The target is a bacterial antitoxin of the HicB family, from a type II toxin-antitoxin system: MLTYKAMYKYFDDGIHAEVLDFPGVISCGANLDEARKMLASALVDMAETNLLHGEPLPIPDPNITDSEADLEELIII

The starting antibody Fv, with its heavy (HC) and light (LC) chains each numbered sequentially: VH: EVQLVQSGAEVKKPGSSVKVSCKASGGTLRDHAISWVRQAPGQGLEWMGGIFPIFGMTNYAQKFQGRVTITADESTSTAYMELSSLRSEDTAVYYCARGRHSLFFYLDSWGQGTLVTVSS VL: NFMLTQPHSVSESPGKTVTISCTRSSGSIGNSFYYWYQQRPGSAPTTVIYRNKYRPSGVPDRFSGSIDSSSNSASLTISGLKTEDEADYYCQSADRWTGEIVFGGGTKLTVL

This is the structural model for those sequences.
């Protein structure tokens, strides 16, 4: 079980979602619930691709943060 | 393996609209991103926008905002792109492309392309 | 926003190796993923590289992709060049915030 840091940024037309300590895991949603679900799906897809190709997963950084975030929370794989 | 089959070539007058269809076979559109990319004669690829049908989410390139509408009909596994207020500069081959699950950024299956010619 | 710059054309002999560059105009190359598409005349594009370096099923292992932070660029490398590799090649990434897809201008590969 690995714990990463999700961030969300609110825009007028949706929510940007990103896993800060797993570069390239990015998604979106019309609302926070959808953004969370889409990001979790994206995280699994990206991690499975690493495993398929014998690549290690990024090491979690519990201190990572982004001043652009409106919300940060833990996301578990 | 999914195949994307697009509607046939169209000739349009300036000021009109065109609606191009993209039907998936051997797979589904529901939980995959569908993008529309165009290519003017002798030019490169230009992303127009996309849809993620399960959430009804659309994302349009800023250049086309207000002129493009992208929709999907999950019951027929068909996506549509409608471009309005056509100009001669809109003459291009229009491609649909299906992305991997949950990601807009990756285009792993492409339709055959639809030539749209805008002339008076 | 950013642009992706590719050489307009490259050429090389059969059996040799060619590298096509894709330089990002702003922001770090390492914060995004890069994708490569092959397009033969009159045909739709097909994917040859995804997520910087991975090949879809059916793409020969002589196609490889890489990232170079010092030049802020992605690269497509084709070794053991064949005449059938003659095509246009496009790199692609996405805007972090908007998700807008950005293509490079394309590179015409000629195999002589």
């Amino acid at each position: 079980m690995l714990t990463y840091k999700a961030m969300y940024k609110y825009f007028d037309d949706g929510i940007h979602a990103e896993v800060l300590d797993f570069p390239g895991v990015i998604s979106c949603g019309a609302n926070l619930d959808e953004a969370r679900k889409m990001l979790a799906s994206a995280l699994v897809d990206m991690a499975e691709t690493n495993l398929l190709h014998g690549e290690p997963l990024p090491i979690p950084d519990p201190n990572i943060t982004d001043s652009e975030a409106d919300l940060e929370e833990l996301i578990i794989i | 393996e999914v195949q994307l089959v697009q509607s046939g070539a169209e000739v349009k007058k300036p000021g009109s609209s065109v609606k191009v269809s993209c039907k998936a076979s051997g797979g589904t559109l529901r939980d995959h991103a569908i993008s529309w990319v165009r290519q003017a004669p002798g030019q490169g690829l230009e992303w127009m926008g996309g849809i993620f049908p399960i959430f009804g989410m659309t994302n349009y390139a800023q250049k086309f905002q207000g002129r493009v509408t992208i929709t999907a009909d999950e019951s027929t596994s068909t996506a549509y792109m409608e471009l309005s207020s056509l100009r001669s500069e809109d003459t291009a081959v229009y491609y649909c492309a299906r992305g991997r699950h949950s990601l807009f950024f990756y285009l792993d299956s492409w339709g055959q392309g639809t030539l749209v010619t805008v002339s008076s | 926003n950013f642009m992706l710059t590719q050489p307009h054309s490259v050429s090389e002999s059969p059996g040799k190796t060619v590298t096509i560059s894709c330089t990002r105009s702003s922001g770090s190359i390492g914060n995004s993923f890069y994708y490569w598409y092959q397009q033969r005349p009159g045909s739709a594009p097909t994917t040859v590289i995804y997520r910087n370096k991975y090949r879809p099923s059916g793409v020969p292992d002589r196609f490889s992709g890489s990232i170079d932070s010092s030049s802020n660029s992605a690269s497509l490398t084709i070794s053991g060049l064949k005449t059938e590799d003659e095509a246009d090649y496009y790199c692609q990434s996405a805007d972090r915030w908007t998700g807008e897809i950005v293509f490079g201008g394309g590179t015409k590969l000629t195999v002589l």

All structures and outcomes here are computed rather than measured, and real binding may differ.

Problem: The first candidate changes HC phenylalanine 55 to valine and HC serine 102 to threonine. The phenylalanine rests on target Glu34 and Met38, and the serine hydrogen-bonds to target Asp45. Is this an improvement?

Solution: Yes, a predicted improvement, and it becomes the parent for further mutations. Those contacts survive, and the threonine also packs against target Ala42 and Asp45, perhaps helped by its extra methyl group. Either mutation could be responsible.

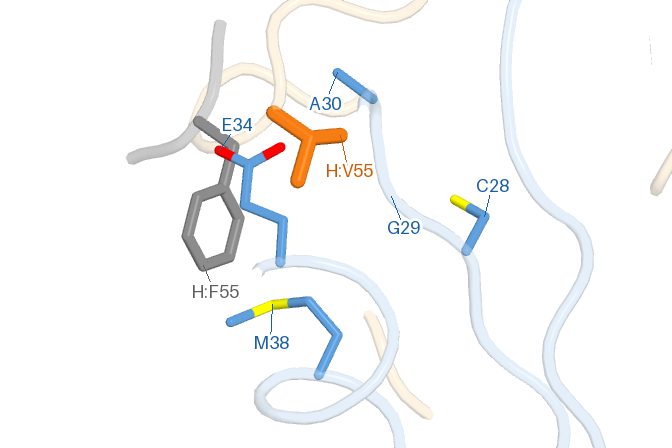
HC phenylalanine 55 (gray) to valine (orange), with target residues including Glu34 and Met38 in blue. Dashes in these pictures mark polar contacts in a single prediction; the description keeps to bonds found in a majority of the models.

Problem: HC Leu103 touches target Met46. LC Arg51 lies against target Met46 and Thr49, hydrogen-bonding to the Met46 backbone and Asn50. Would HC leucine 103 to glutamate with LC arginine 51 to histidine make the binder better?

Solution: Probably not; it looks far worse, and the parent stays. The complex cannot be modelled reliably, so no contacts explain the result. A charge may be unwelcome beside the target's nonpolar Met46.

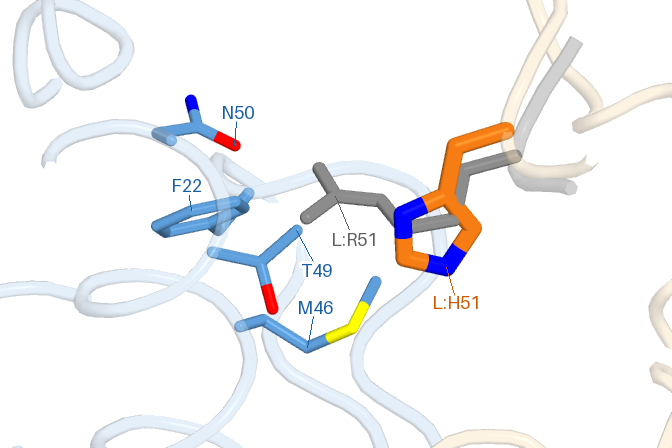
LC arginine 51 to histidine, with target Met46, Thr49 and Asn50.

Problem: HC Phe52 contacts target Cys28 and Met38, while HC Phe104 has no consistent partner. Would HC phenylalanine 52 to methionine with HC phenylalanine 104 to proline bind weaker or stronger?

Solution: Stronger, the prediction says, and both mutations carry forward. The methionine only grazes target Cys28 and the proline makes no lasting contact, so their contacts explain little. Proline may stiffen the loop in a useful shape.

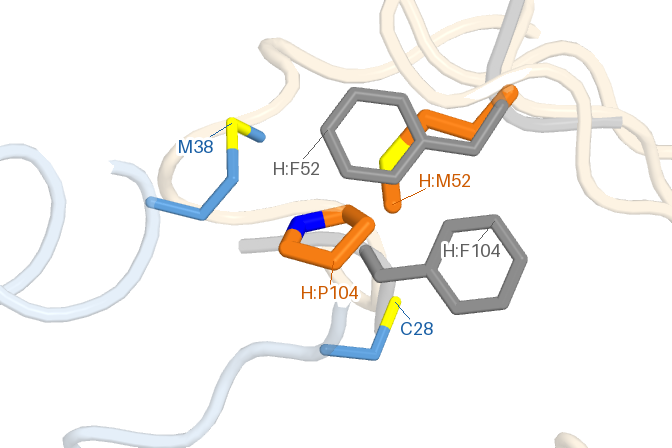
HC phenylalanine 52 to methionine and phenylalanine 104 to proline, with target Cys28 and Met38.

Problem: HC Val55 sits on target Glu34 and Met38, and LC Tyr50 hydrogen-bonds to target His53. Were the binder to carry HC valine 55 to asparagine and LC tyrosine 50 to leucine, how would it fare?

Solution: Likely far worse than the parent. Asparagine hydrogen-bonds to target Glu34 but leaves Met38, leucine loses target His53, and HC Thr102 releases target Asp45. One new polar bond probably cannot repay these losses.

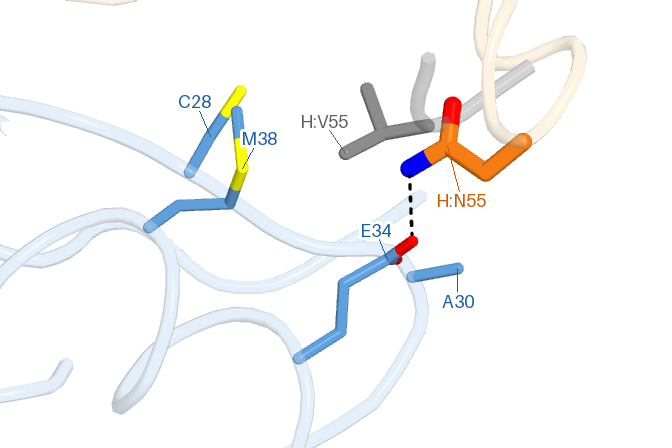
HC valine 55 to asparagine, with target Glu34 and Met38.

Problem: HC Arg100 forms a salt bridge with target Asp45, and LC Trp97 spans target Met7, Lys9, Phe11, His16 and Glu68. With HC arginine 100 to methionine and LC tryptophan 97 to tyrosine, does binding go down?

Solution: Yes, predicted binding drops. The bridge disappears, and tyrosine keeps only target Lys9 while adding a hydrogen bond to Asp66. Both the lost charge and the smaller ring may contribute.

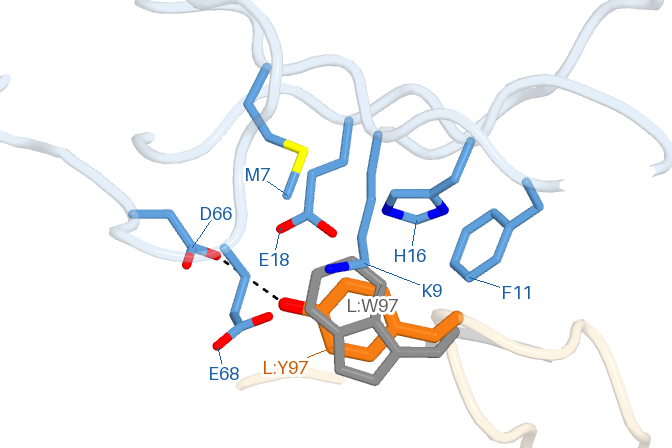
LC tryptophan 97 to tyrosine, with target Met7, Lys9, Phe11, His16 and Asp66.

Problem: Neither HC Pro104 nor LC Gly99 consistently touches the target. Is HC proline 104 to phenylalanine with LC glycine 99 to phenylalanine an improvement?

Solution: No, it is a predicted step backward, although LC Phe99 reaches target Ile26, Ser27 and Cys28. Proline and glycine may support loop shapes that matter more than added contact.

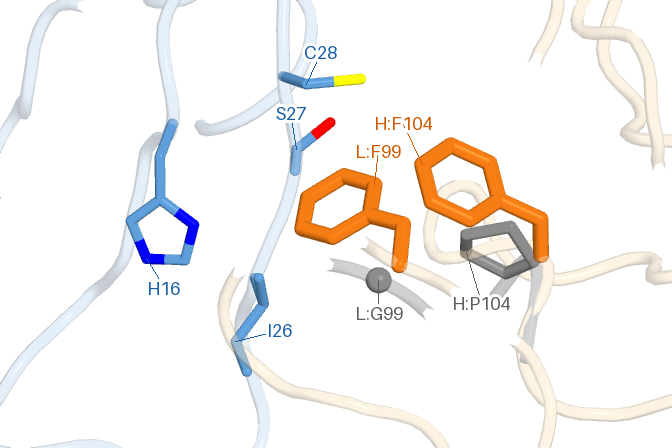
LC glycine 99 and HC proline 104, each to phenylalanine, with target Ile26, Ser27 and Cys28.

Problem: HC Thr102 touches target Ser41, Ala42 and Asp45, hydrogen-bonding to the last. LC Phe33 covers target Gly24 and Met46. Would HC threonine 102 to histidine with LC phenylalanine 33 to serine help?

Solution: Probably not; it looks much worse. Histidine preserves the threonine's contacts, but serine merely brushes target Gly24. Lost aromatic cover over target Met46 is a plausible cause, though histidine's bulk could also count.

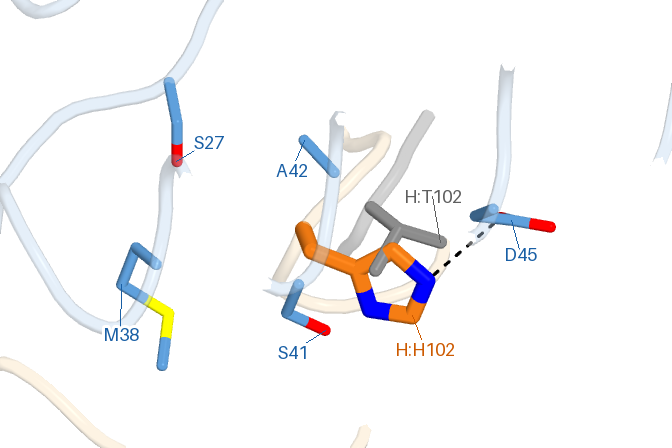
HC threonine 102 to histidine, with target Ser41, Ala42 and Asp45.

Problem: HC Val55 meets target Glu34 and Met38, while LC Arg51 engages target Met46, Thr49 and Asn50. Would HC valine 55 to isoleucine with LC arginine 51 to histidine bind weaker or stronger?

Solution: Stronger, by prediction, and this candidate becomes the parent. The longer isoleucine adds target Cys28. Histidine keeps only target Met46, but may leave room for its neighbors: LC Tyr50 now touches target Thr49, and LC Tyr54 hydrogen-bonds to target Asn50. This suggests that glutamate was the second candidate's main liability.

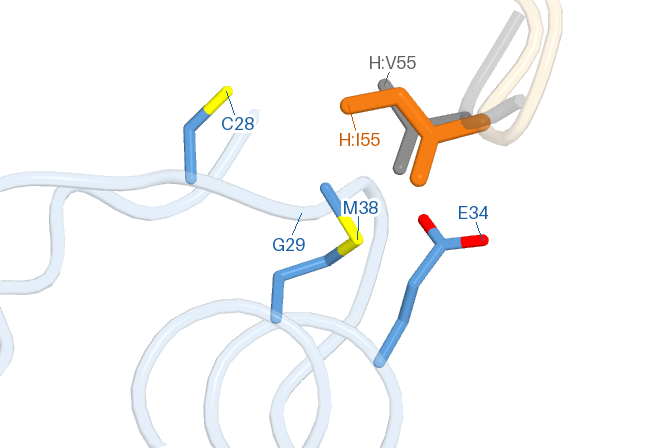
HC valine 55 to isoleucine, with target Cys28, Glu34 and Met38.

Problem: HC Thr102 touches target Ser41 and hydrogen-bonds to Asp45, and LC Phe33 lies over target Gly24 and Met46. How would HC threonine 102 to alanine with LC phenylalanine 33 to proline fare?

Solution: Likely far worse than the parent. Alanine touches target Ser41 and Ala42 but has no hydroxyl for Asp45, and proline retains only target Gly24. Either loss could be costly.

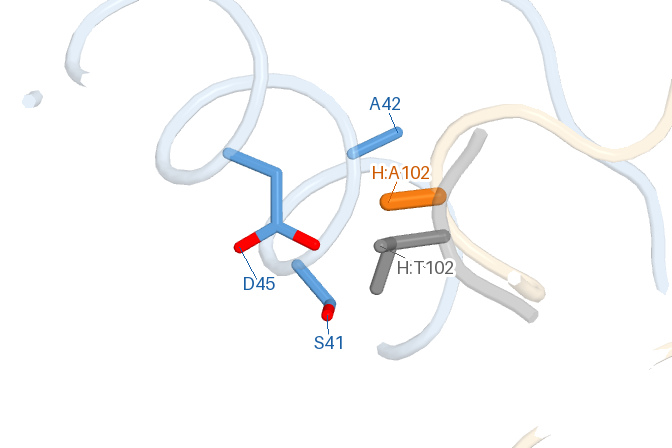
HC threonine 102 to alanine, with target Ser41, Ala42 and Asp45.

Problem: LC His51 touches target Met46, and LC Gly99 has no regular contact. With LC histidine 51 to arginine and LC glycine 99 to leucine, does binding go down?

Solution: Yes, it is expected to drop. Arginine regains its hydrogen bonds and leucine reaches target Cys28, but LC Tyr50 leaves target Thr49 and LC Tyr54 loses its bond to target Asn50. Arginine may compete with these tyrosines.

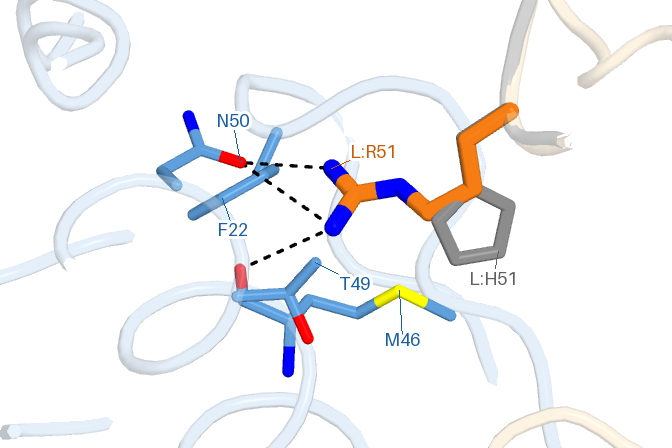
LC histidine 51 to arginine, with target Met46, Thr49 and Asn50.

Problem: HC Thr102 holds target Ser41 and Asp45, while LC Tyr34 makes no persistent contact. Is HC threonine 102 to glycine with LC tyrosine 34 to phenylalanine an improvement?

Solution: No, it is modelled as a large step backward. Glycine gives up both partners for a backbone hydrogen bond to target Ser27, and phenylalanine gains none. HC Ile54 and Ile55 both leave target Met38, so a looser loop may be shifting the interface.

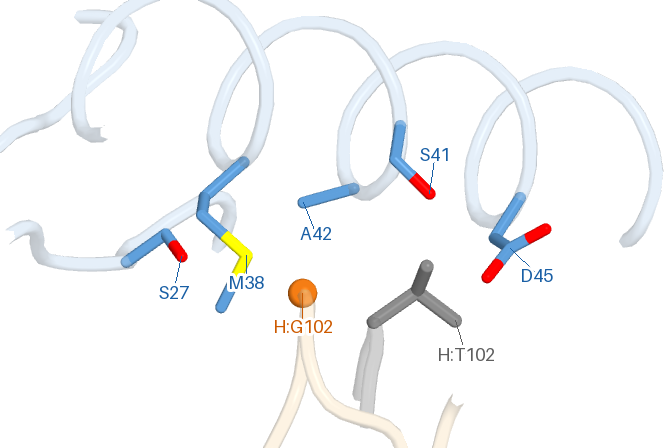
HC threonine 102 to glycine, with target Ser27, Ser41 and Asp45.

Problem: HC Pro104 and LC Gly99 lack steady target partners. Would HC proline 104 to phenylalanine with LC glycine 99 to arginine make the binder better?

Solution: Probably not; it looks worse. Arginine reaches target Cys28, phenylalanine finds no partner, and HC Leu103 slips off target Asp45. Altered loop shape is again a possible cause.

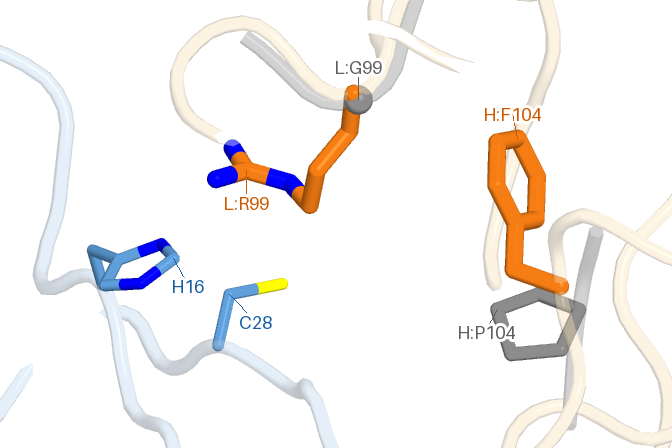
LC glycine 99 to arginine and HC proline 104 to phenylalanine, with target His16 and Cys28.

Problem: HC Ile55 nestles against target Cys28, Glu34 and Met38, and LC His51 against target Met46. Would HC isoleucine 55 to leucine with LC histidine 51 to arginine bind weaker or stronger?

Solution: Weaker, according to the prediction. Leucine keeps the same partners and arginine recovers its bonds, but HC Ile54, Met57 and Leu103 lose target Met38, Gly29 and Asp45, respectively. The new shapes may disturb neighboring packing.

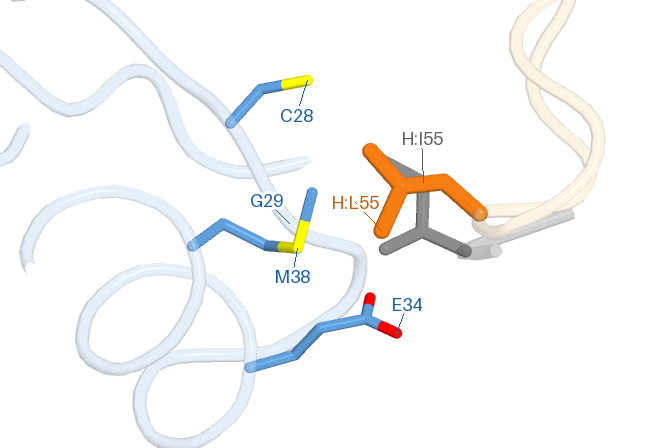
HC isoleucine 55 to leucine, with target Cys28, Glu34 and Met38.

Problem: HC Met52 skims target Cys28 and Met38, which HC Ile55 contacts along with target Glu34. How would HC methionine 52 to phenylalanine with HC isoleucine 55 to valine fare?

Solution: Likely far worse than the parent. Phenylalanine settles on target Cys28, while valine trades that contact for target Gly29. Farther away, LC Tyr50 and Lys53 lose packing with target Thr49 and Glu55, hinting that the binder sits differently.

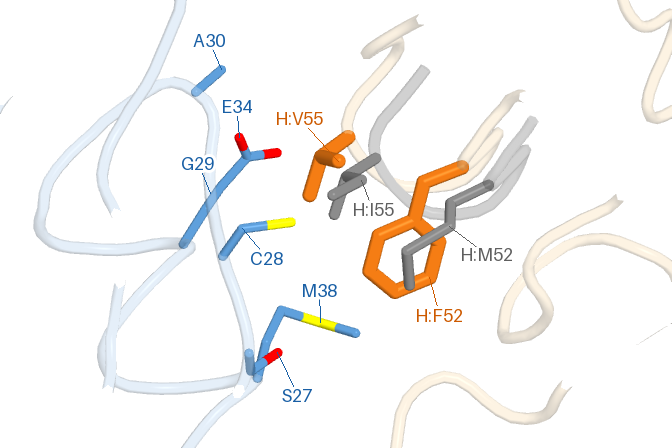
HC isoleucine 55 to valine and methionine 52 to phenylalanine, with target Cys28, Gly29, Glu34 and Met38.

Problem: HC His101 touches target Met38, and HC Leu103 touches target Asp45 and Met46. With HC histidine 101 to leucine and HC leucine 103 to arginine, does binding go down?

Solution: Yes, predicted binding drops sharply. HC Leu101 keeps target Met38, but HC Ile54 and Ile55 lose it. Arginine gains a salt bridge to target Asp45 and a hydrogen bond to Thr49 while abandoning Met46. Polar gains seem not to replace packing on the methionines.

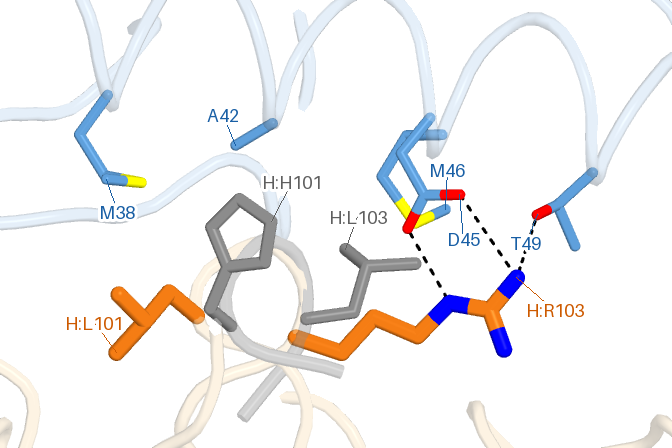
HC leucine 103 to arginine and histidine 101 to leucine, with target Met38, Asp45, Met46 and Thr49.

Problem: HC Arg100 pairs with target Asp45, and LC Tyr50 lies against target Thr49 and His53, hydrogen-bonding to the latter. Is HC arginine 100 to asparagine with LC tyrosine 50 to alanine an improvement?

Solution: No, it is a computed step backward. Neutral asparagine scarcely reaches target Asp45, and alanine holds no contact. Both are probably too short for these sites.

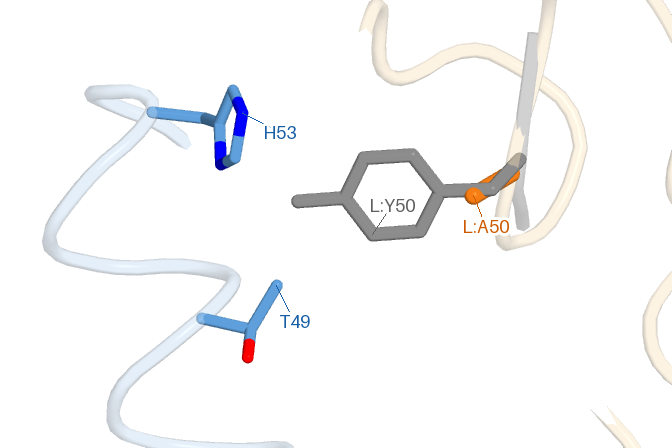
LC tyrosine 50 to alanine, with target Thr49 and His53.

The best design overall is the eighth candidate, predicted to be far better than the start, with a confidently modelled interface. It carries HC Met52, Ile55, Thr102 and Pro104, and LC His51: VH: EVQLVQSGAEVKKPGSSVKVSCKASGGTLRDHAISWVRQAPGQGLEWMGGIMPIIGMTNYAQKFQGRVTITADESTSTAYMELSSLRSEDTAVYYCARGRHTLPFYLDSWGQGTLVTVSS VL: NFMLTQPHSVSESPGKTVTISCTRSSGSIGNSFYYWYQQRPGSAPTTVIYHNKYRPSGVPDRFSGSIDSSSNSASLTISGLKTEDEADYYCQSADRWTGEIVFGGGTKLTVL

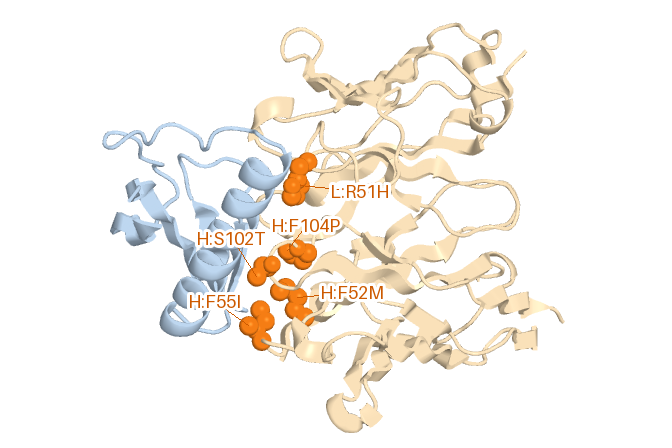
The final complex, with the target pale blue, the binder pale orange and side chains that differ from the start as orange spheres.

Because the mutations come in pairs, individual preferences are inferences. The predictions favor cover over two target methionines: branched, nonpolar HC Ile54 and Ile55 on target Met38, and HC Leu103, LC Phe33 and compact LC His51 on target Met46. Target Asp45 is best served by a positive charge at HC 100 and a small hydroxyl-bearing threonine at HC 102.

They also favor tyrosines at LC 50 and 54 along target Thr49, Asn50 and His53, and a broad tryptophan at LC 97 across the target's strands. LC Lys53 and Arg96 supply salt bridges to acidic target residues, though neither is varied. Methionine at HC 52, proline at HC 104 and glycine at LC 99 are preferred despite little direct contact. The predictions argue against charge at HC 103, shrinking the light chain's contacting aromatics, and gaining a local contact at the expense of the packing around it.